# Mutations in an antibody Fv against a HicB family antitoxin

The target is a bacterial HicB family antitoxin of a type II toxin-antitoxin system.

Target sequence: MLEYKGYVGEVVYDDEAEVFHARVINSGPYPIANAEATDVEGIKREFRISIDVYLEGCAELGIAPIAPSAIPRETEVS

Starting Fv, numbered sequentially along each chain: VH: QITLKESGPTLVKPTQTLTLTCTVSGFSHNHYDDHWIRQPPGKALEWLGVIRYLRGTTYNAAFMSRLTITKDNSKNQVVLTMNNMDPVDTATYYCARTLNGPLGRGYWGQGTLVTVSS VL: DIQMTQSPSSLSASVGDRVTITCKASQDISIFLAWYQQKPGKAPKLLIYDATSRATGVPDRFSGSGYGTDFTFTISSLQPEDIATYFCQQILSTPVTFGQGTKLEIK

In silico complex, binder last:
């Protein structure tokens, strides 16, 4: 799991494409950022950039960014 | 400063393939998702698909058998290809660029009318 | 796919009137609905996002309400420049789907 400015990223590895994918999981069903990279340091860097780009774009477009939500710790998803 | 411009043929014959190019400018980076949407005259907007910043695509199932979206960031171009055009495909075609996810949180092109007629 | 059913399809009103347009989603979309204004020959303009939030620069006479499946867009006092087609969009899932639009005219 990656974390940046309160946003949490789930990382998965696509073995066929040999890349890591990260997506924000605590912005509701609407992931505000996605990242891809071929190594661990790359995916950390790209994750942070994607979030910063999102926040800058929201300001430029005059819309409020979706705030990060708390991740259930002991989740009994009902 | 920021612009998206659709270009391509305005008249296409039935069964031909449509190719439209969206040229984007004024962006300082390429961390965007790019969409194609169309609007038949007097009808609702129809979302065709998206090519994401990392080149994954998702298409509307109604069009996916004849639809391809590609992207070349070095040319600042997003390309729509739609095979086997029919008169019912007559519409204004828009490209749009979004930060993340669905339309409505981004920039739209002016649109280009494509007429499909013999 | 999530269907958006919008009503009415057309509406004629006088300057100063309160105008109400509705959208119904075929399944629960929480707050993930936007309202657009589209003038002839132009791309759609976002007015309301997340069901109730006005985009920057949008006059406060425009408002949205609703949650789940039933959503309402309101112009509190119609102005001459509000002649346009208005439509909703769900942004919960792909394919992104739109209401069929309401053409608004001034009497």
């Amino acid at each position: 799991m990656l974390e940046y400015k309160g946003y949490v990223g789930e990382v998965v590895y696509d073995d066929e494409a040999e890349v890591f994918h990260a997506r924000v999981i605590n912005s509701g069903p609407y992931p505000i950022a996605n990242a891809e990279a071929t190594d661990v340091e790359g995916i950390k860097r790209e994750f942070r950039i994607s979030i910063d780009v999102y926040l800058e774009g929201c300001a430029e477009l005059g819309i409020a960014p979706i705030a990060p939500s708390a991740i259930p710790r002991e989740t009994e998803v009902s | 400063q920021i612009t998206l411009k659709e270009s391509g043929p305005t008249l296409v014959k039935p069964t031909q393939t449509l190719t439209l190019t969206c040229t984007v400018s004024g962006f300082s980076h390429n961390h965007y998702d790019d969409h194609w949407i169309r609007q038949p005259p007097g009808k609702a907007l129809e979302w065709l698909g998206v090519i994401r910043y990392l080149r994954g695509t998702t298409y509307n199932a109604a069009f996916m058998s004849r639809l391809t979206i590609t992207k070349d960031n070095s040319k600042n171009q997003v390309v729509l290809t739609m095979n086997n055009m029919d008169p019912v495909d007559t519409a204004t075609y828009y490209c749009a660029r979004t930060l993340n996810g669905p339309l409505g949180r981004g920039y739209w092109g002016q649109g280009t009318l494509v007429t499909v007629s013999s | 796919d999530i269907q958006m059913t919008q009503s009415p399809s057309s509406l004629s009103a006088s300057v100063g009137d309160r105008v109400t347009i509705t959208c119904k989603a075929s399944q629960d979309i929480s707050i993930f609905l936007a309202w657009y204004q589209q003038k002839p020959g132009k791309a759609p303009k976002l007015l309301i996002y997340d069901a109730t939030s006005r985009a920057t620069g949008v006059p406060d006479r425009f408002s949205g309400s609703g949650y789940g499946t039933d959503f309402t867009f309101t112009i509190s006092s119609l102005q001459p420049e509000d002649i346009a087609t208005y439509f909703c969009q769900q942004i919960l899932s792909t394919p992104v789907t739109f209401g069929q639009g309401t053409k608004l005219e001034i009497k």

Nothing here is measured: all structures and outcomes are computed predictions.

## Heavy-chain L54F

The first candidate changes L to F at heavy-chain position 54, in CDR-H2. Predicted affinity for the target is about maintained. Neither version can be placed reliably on the target, so contacts cannot explain why the larger aromatic side chain is tolerated. The starting design remains the parent, on which new candidates are built.

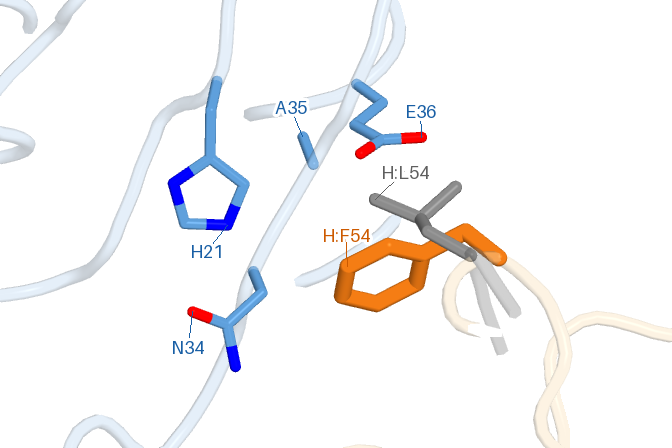
Heavy-chain L54F, with the old side chain in gray, the new one in orange and target H21, N34, A35 and E36 in blue. These views use one predicted model apiece and draw its polar contacts as dashes; some don't hold up in repeat predictions, and the text doesn't count them.

## Heavy-chain H31F and light-chain Y49I

Modelling H to F at heavy-chain position 31 (CDR-H1) with Y to I at light-chain position 49 (framework) places the candidate below the parent. Both mutations remove hydrogen-bonding groups, a possible cost, though the binding geometry is uncertain before and after.

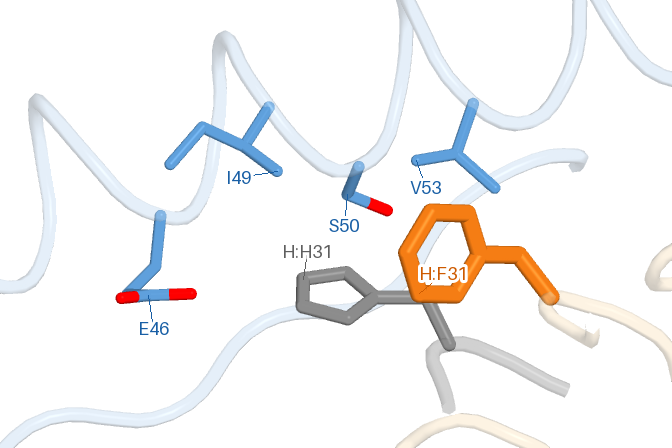
Heavy-chain H31F with target E46, I49, S50 and V53.

## Heavy-chain L99S and light-chain Y49M

This candidate combines L to S at heavy-chain position 99, in CDR-H3, with Y to M at light-chain position 49. All told, it is predicted to bind more weakly. It gives up a hydrophobic side chain and an aromatic ring, but no dependable model of the complex shows which matters.

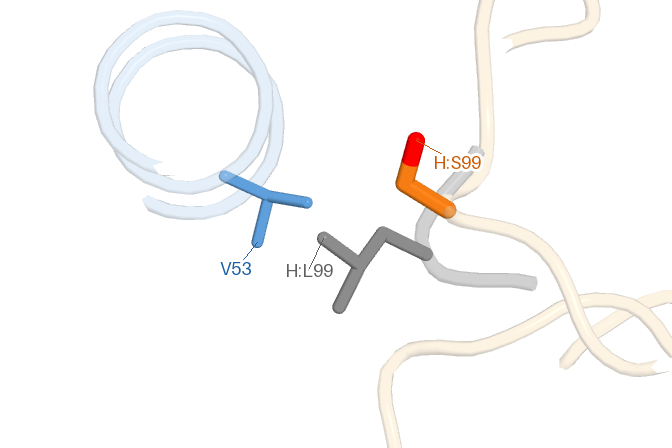
Heavy-chain L99S with target V53, the old binder overlaid on the new pose.

## Light-chain F32V

The bottom line on F to V at light-chain position 32, in CDR-L1, is that predicted binding is essentially unaffected. The parent's placement is unresolved, whereas the valine rests against target P29 and Y30. A smaller hydrophobic residue seems acceptable here, but brings no advantage and is not kept.

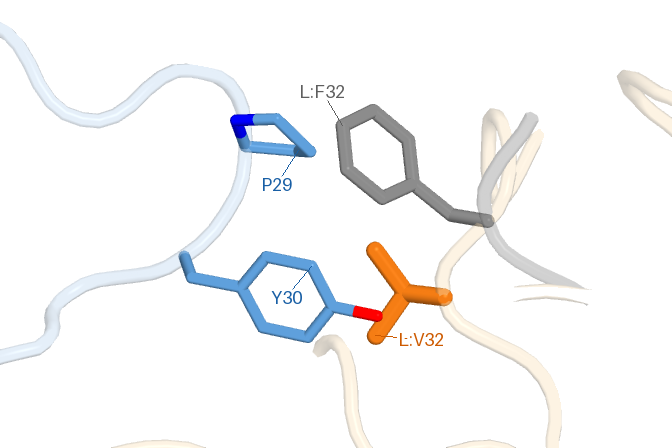
Light-chain F32V with target P29 and Y30.

## Heavy-chain G101A and G106A

For this binder, G to A at both heavy-chain positions 101 and 106 is expected to hinder binding. Alanine allows fewer backbone conformations than glycine and may restrict CDR-H3, although there are no trustworthy contacts to support that reading.

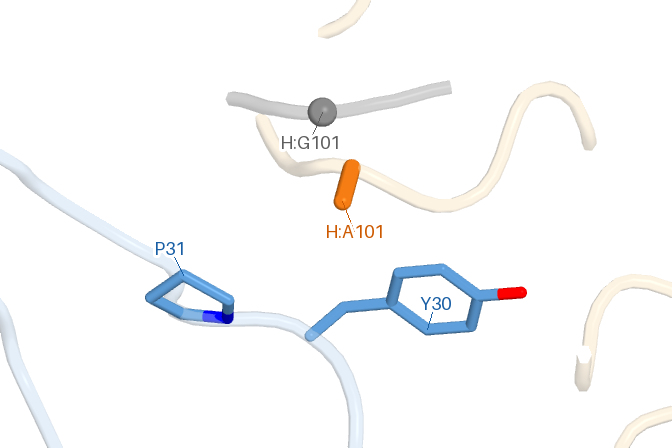
Heavy-chain G101A with target Y30 and P31.

## Heavy-chain Y53A and light-chain Y49K

With Y to A at heavy-chain position 53 (CDR-H2) and Y to K at light-chain position 49, one would expect weaker binding than the parent's. Two aromatic rings go and a positive charge arrives. The docking remains uncertain, and the effects cannot be separated.

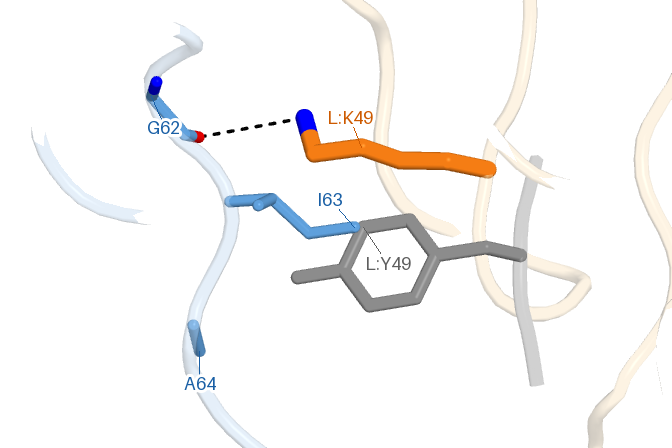
Light-chain Y49K with target G62, I63 and A64.

## Heavy-chain H31I

Here H changes to I at heavy-chain position 31 alone. Predicted affinity worsens. Neither complex is well defined, but the result suggests that histidine's polar ring offers something a purely hydrophobic side chain lacks, consistent with the earlier candidate carrying phenylalanine here.

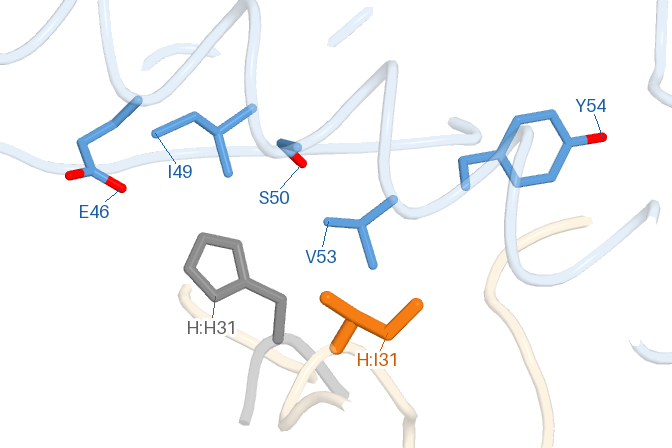
Heavy-chain H31I with target E46, I49, S50, V53 and Y54.

## Heavy-chain P102D

The prediction for P to D at heavy-chain position 102, in CDR-H3, places it below the parent. A negative charge may be unwelcome in this part of the loop, though no reliable contacts are available to show why.

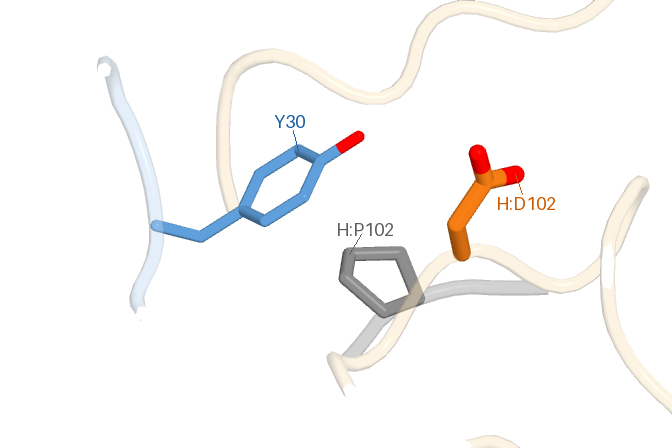
Heavy-chain P102D with target Y30.

## Heavy-chain P102S

All told, the candidate with P to S at heavy-chain position 102 is predicted to bind much like the parent, which stays in place. Its position on the target is also unsettled. Since neutral serine is tolerated, aspartate's penalty probably reflects its charge more than the loss of proline's rigidity.

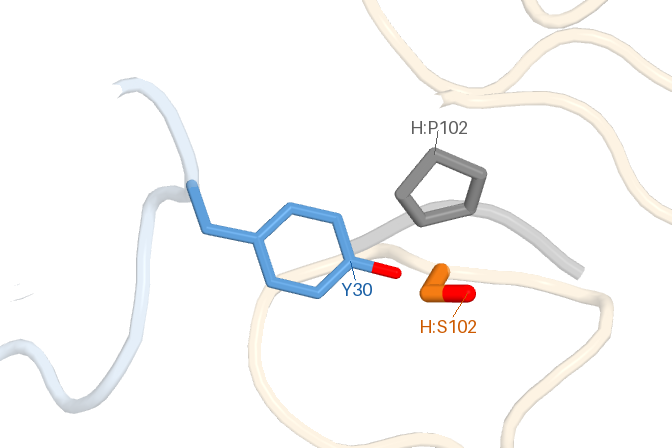
Heavy-chain P102S with target Y30.

## Heavy-chain N100Y and light-chain T56W

For N to Y at heavy-chain position 100 (CDR-H3) with T to W at light-chain position 56 (CDR-L2), the bottom line is poorer predicted binding. Either large ring could be hard to accommodate, but without a credible binding arrangement this is conjecture.

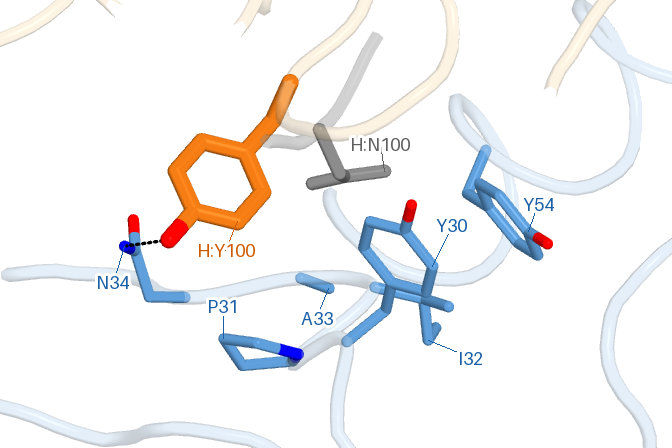
Heavy-chain N100Y with target Y30 through N34 and Y54.

## Heavy-chain N100Q

For this binder, N to Q at heavy-chain position 100 greatly helps predicted binding. The previously uncertain complex is now well defined. The glutamine lies against target A33 and hydrogen-bonds to the backbone of target N34 and the side chains of target N34 and S50.

Glutamine carries the same amide as asparagine on a side chain one methylene longer, so the extra reach plausibly brings that group to its partners. This candidate becomes the parent.

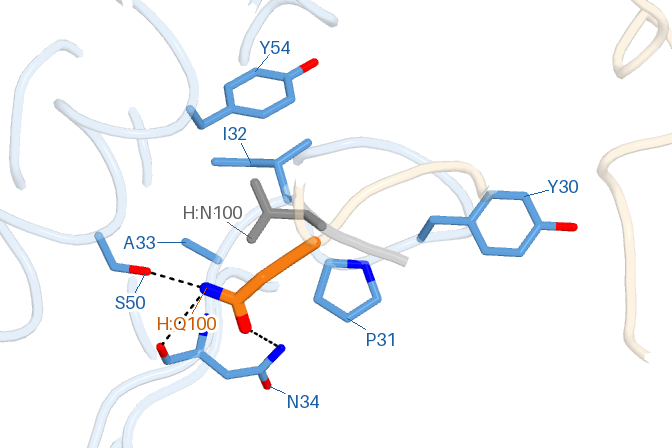
Heavy-chain N100Q with target Y30 through N34, S50 and Y54.

## Light-chain A55V

One would expect the candidate with A to V at light-chain position 55, in CDR-L2, to bind more tightly than the parent. Alanine only grazes target G62, while valine packs against it. Glycine has no side chain, so valine's added methyl groups probably fill space beside the exposed target backbone. The mutation is carried forward.

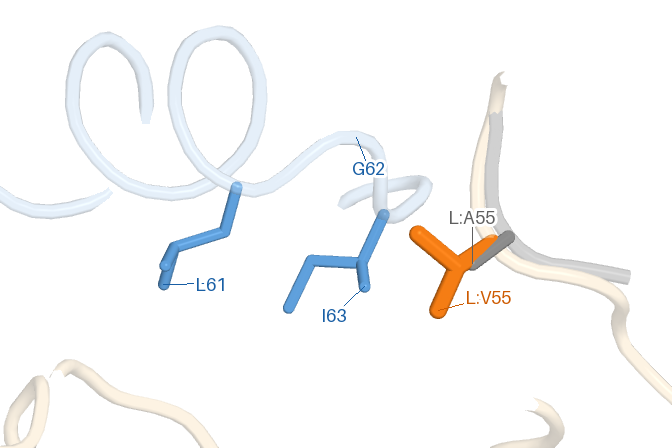
Light-chain A55V with target L61, G62 and I63.

## Heavy-chain Y107I and light-chain Y49R

This candidate pairs Y to I at heavy-chain position 107, in CDR-H3, with Y to R at light-chain position 49. Predicted affinity worsens sharply.

In the parent, heavy-chain Y107 hydrogen-bonds to target E60 and leans on E60 and L61. Light-chain Y49 sits against target I63 and hydrogen-bonds to the backbone of target A64. With both replaced, the Fv no longer docks convincingly. Tyrosine's combination of a flat ring and a hydroxyl likely matters at one or both sites.

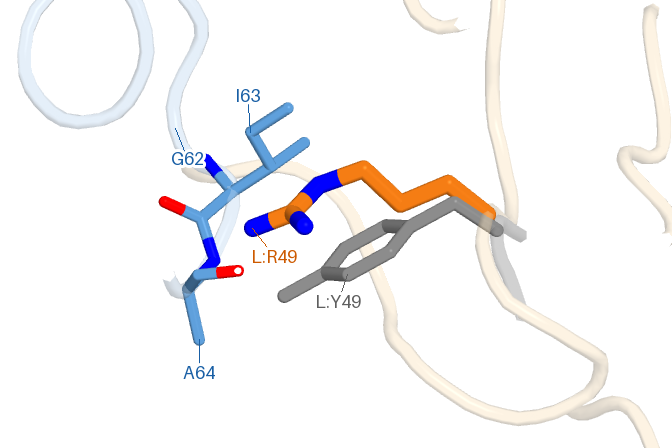
Light-chain Y49R with target G62, I63 and A64, the candidate overlaid on the parent's pose.

## Heavy-chain Y53T and Q100F

Modelling Y to T at heavy-chain position 53 with Q to F at heavy-chain position 100 places the candidate far below the parent. The tyrosine's hydrogen bond to target E46 disappears, and threonine finds no lasting contact. Phenylalanine still covers target A33 and N34 but cannot make glutamine's hydrogen bonds to N34 and S50.

Elsewhere, heavy-chain H29 loses its packing with target I49, heavy-chain H31 its hydrogen bond to target S50, and heavy-chain L54 its packing with target N34. The lost polar contacts may help seat neighbouring loops, though neither mutation can be blamed alone.

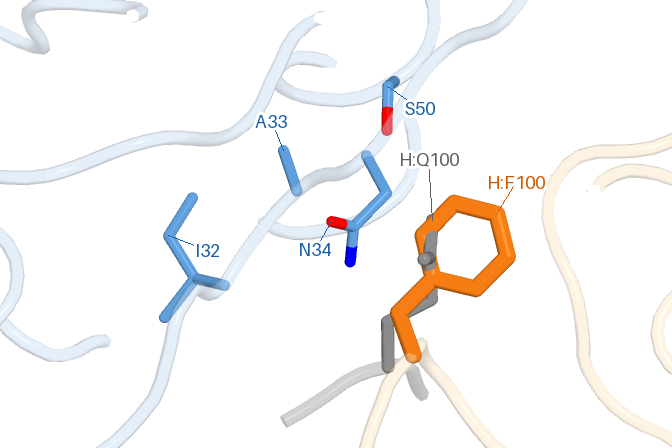
Heavy-chain Q100F with target I32, A33, N34 and S50.

## Heavy-chain P102H

Overall, the candidate with P to H at heavy-chain position 102 is predicted to bind about as well as the parent. Proline contacts target I66, whereas histidine lies against target Y30 and Y54. One packing arrangement apparently replaces another of similar value, and proline is retained.

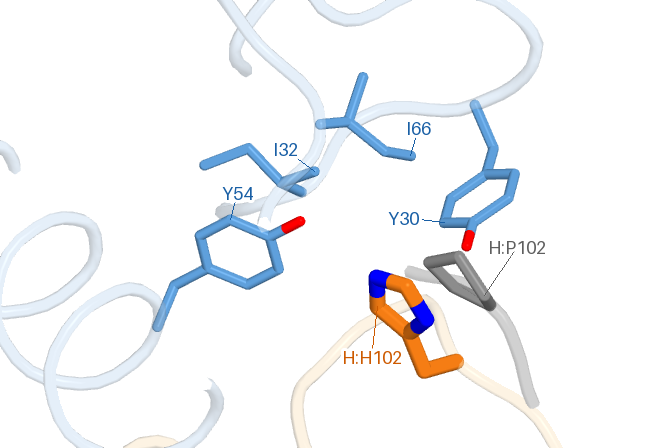
Heavy-chain P102H with target Y30, I32, Y54 and I66.

## Heavy-chain G104M and R105I

The net result of G to M at heavy-chain position 104 and R to I at position 105, both in CDR-H3, is improved predicted binding. Glycine has no stable contact, and methionine only brushes target I63. Arginine packs against that same residue, while isoleucine has no consistent target partner.

These direct contacts do little to explain the gain, which may come from a small shift in how the Fv sits. Heavy-chain I2 gains a hydrogen bond from its backbone to target E60, and heavy-chain P102 now meets target Y54, although heavy-chain H31 stops packing against target E46. Both mutations enter the parent, their separate contributions unknown.

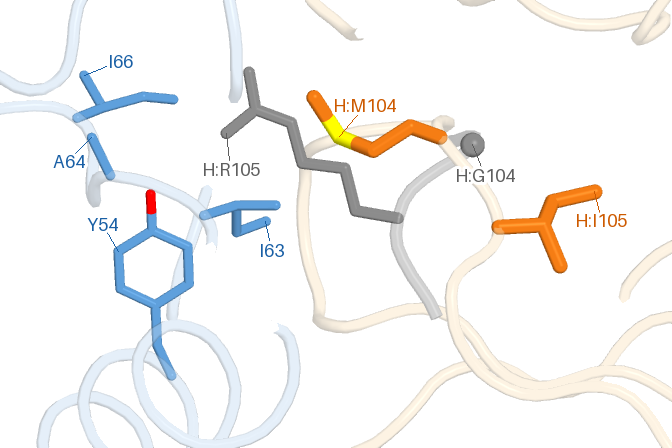
Heavy-chain G104M and R105I with target Y54, I63, A64 and I66.

## Heavy-chain H29L and light-chain Y49M

For this binder, H to L at heavy-chain position 29 (CDR-H1) with Y to M at light-chain position 49 severely hinders predicted binding. Histidine rests on target I49 and V53, but leucine holds no steady contact. Methionine preserves the packing with target I63, without tyrosine's hydrogen bond to the A64 backbone.

Heavy-chain H31 also loses its hydrogen bonds to target E46 and S50, as does heavy-chain I2 to target E60. New contacts appear: a salt bridge from heavy-chain R97 to target E60, packing of heavy-chain P102 with target I32, and a hydrogen bond from the heavy-chain L103 backbone to target Y30. They apparently cannot offset the losses, and the parent stands.

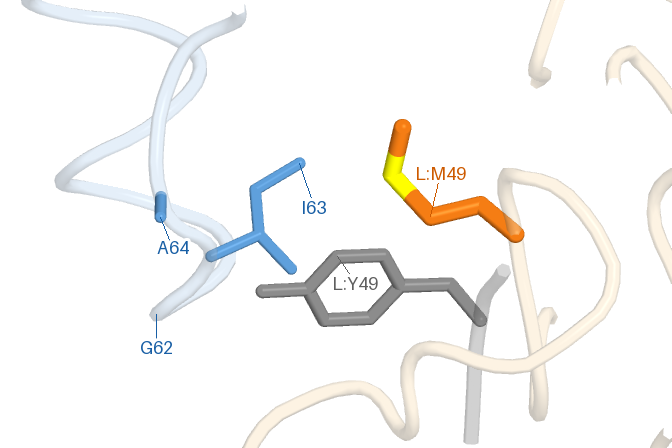
Light-chain Y49M with target G62, I63 and A64.

## The resulting design and the target's preferences

The best design carries heavy-chain N100Q, G104M and R105I with light-chain A55V. It is predicted to bind far better than the start, through a confidently modelled interface.

Final sequence: VH: QITLKESGPTLVKPTQTLTLTCTVSGFSHNHYDDHWIRQPPGKALEWLGVIRYLRGTTYNAAFMSRLTITKDNSKNQVVLTMNNMDPVDTATYYCARTLQGPLMIGYWGQGTLVTVSS VL: DIQMTQSPSSLSASVGDRVTITCKASQDISIFLAWYQQKPGKAPKLLIYDATSRVTGVPDRFSGSGYGTDFTFTISSLQPEDIATYFCQQILSTPVTFGQGTKLEIK

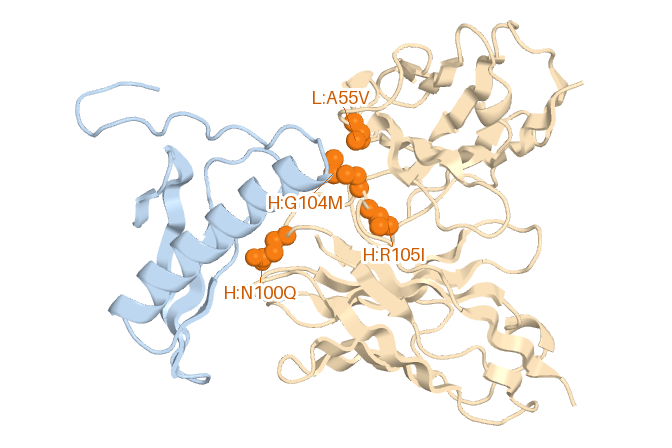
The whole final complex, with the target in pale blue, the binder in pale orange and side chains that differ from the start as orange spheres.

The predictions most clearly favor glutamine at heavy-chain position 100, where its amide reaches target N34. Along the target helix, they favor keeping polar rings: heavy-chain H31 at target E46 and S50, heavy-chain H29 over target I49 and V53, heavy-chain Y53 at target E46 and heavy-chain Y107 at target E60. Heavy-chain L99 adds hydrophobic packing against target Y54, G57 and C58. Of these helix-facing residues, only H31 is mutated alone.

At the target loop from G62 to A64, the predictions favor a compact hydrophobic valine at light-chain position 55. Paired mutations also suggest keeping light-chain Y49 and T56, which hydrogen-bond to that loop's backbone. Heavy-chain M104 and I105 are favored together, perhaps indirectly.

There is some latitude for phenylalanine at heavy-chain position 54, valine at light-chain position 32, and serine or histidine at heavy-chain position 102. The predictions disfavor aspartate at that last position, alanine at both heavy-chain positions 101 and 106, and trading the interface's hydrogen-bonding side chains for purely hydrophobic ones.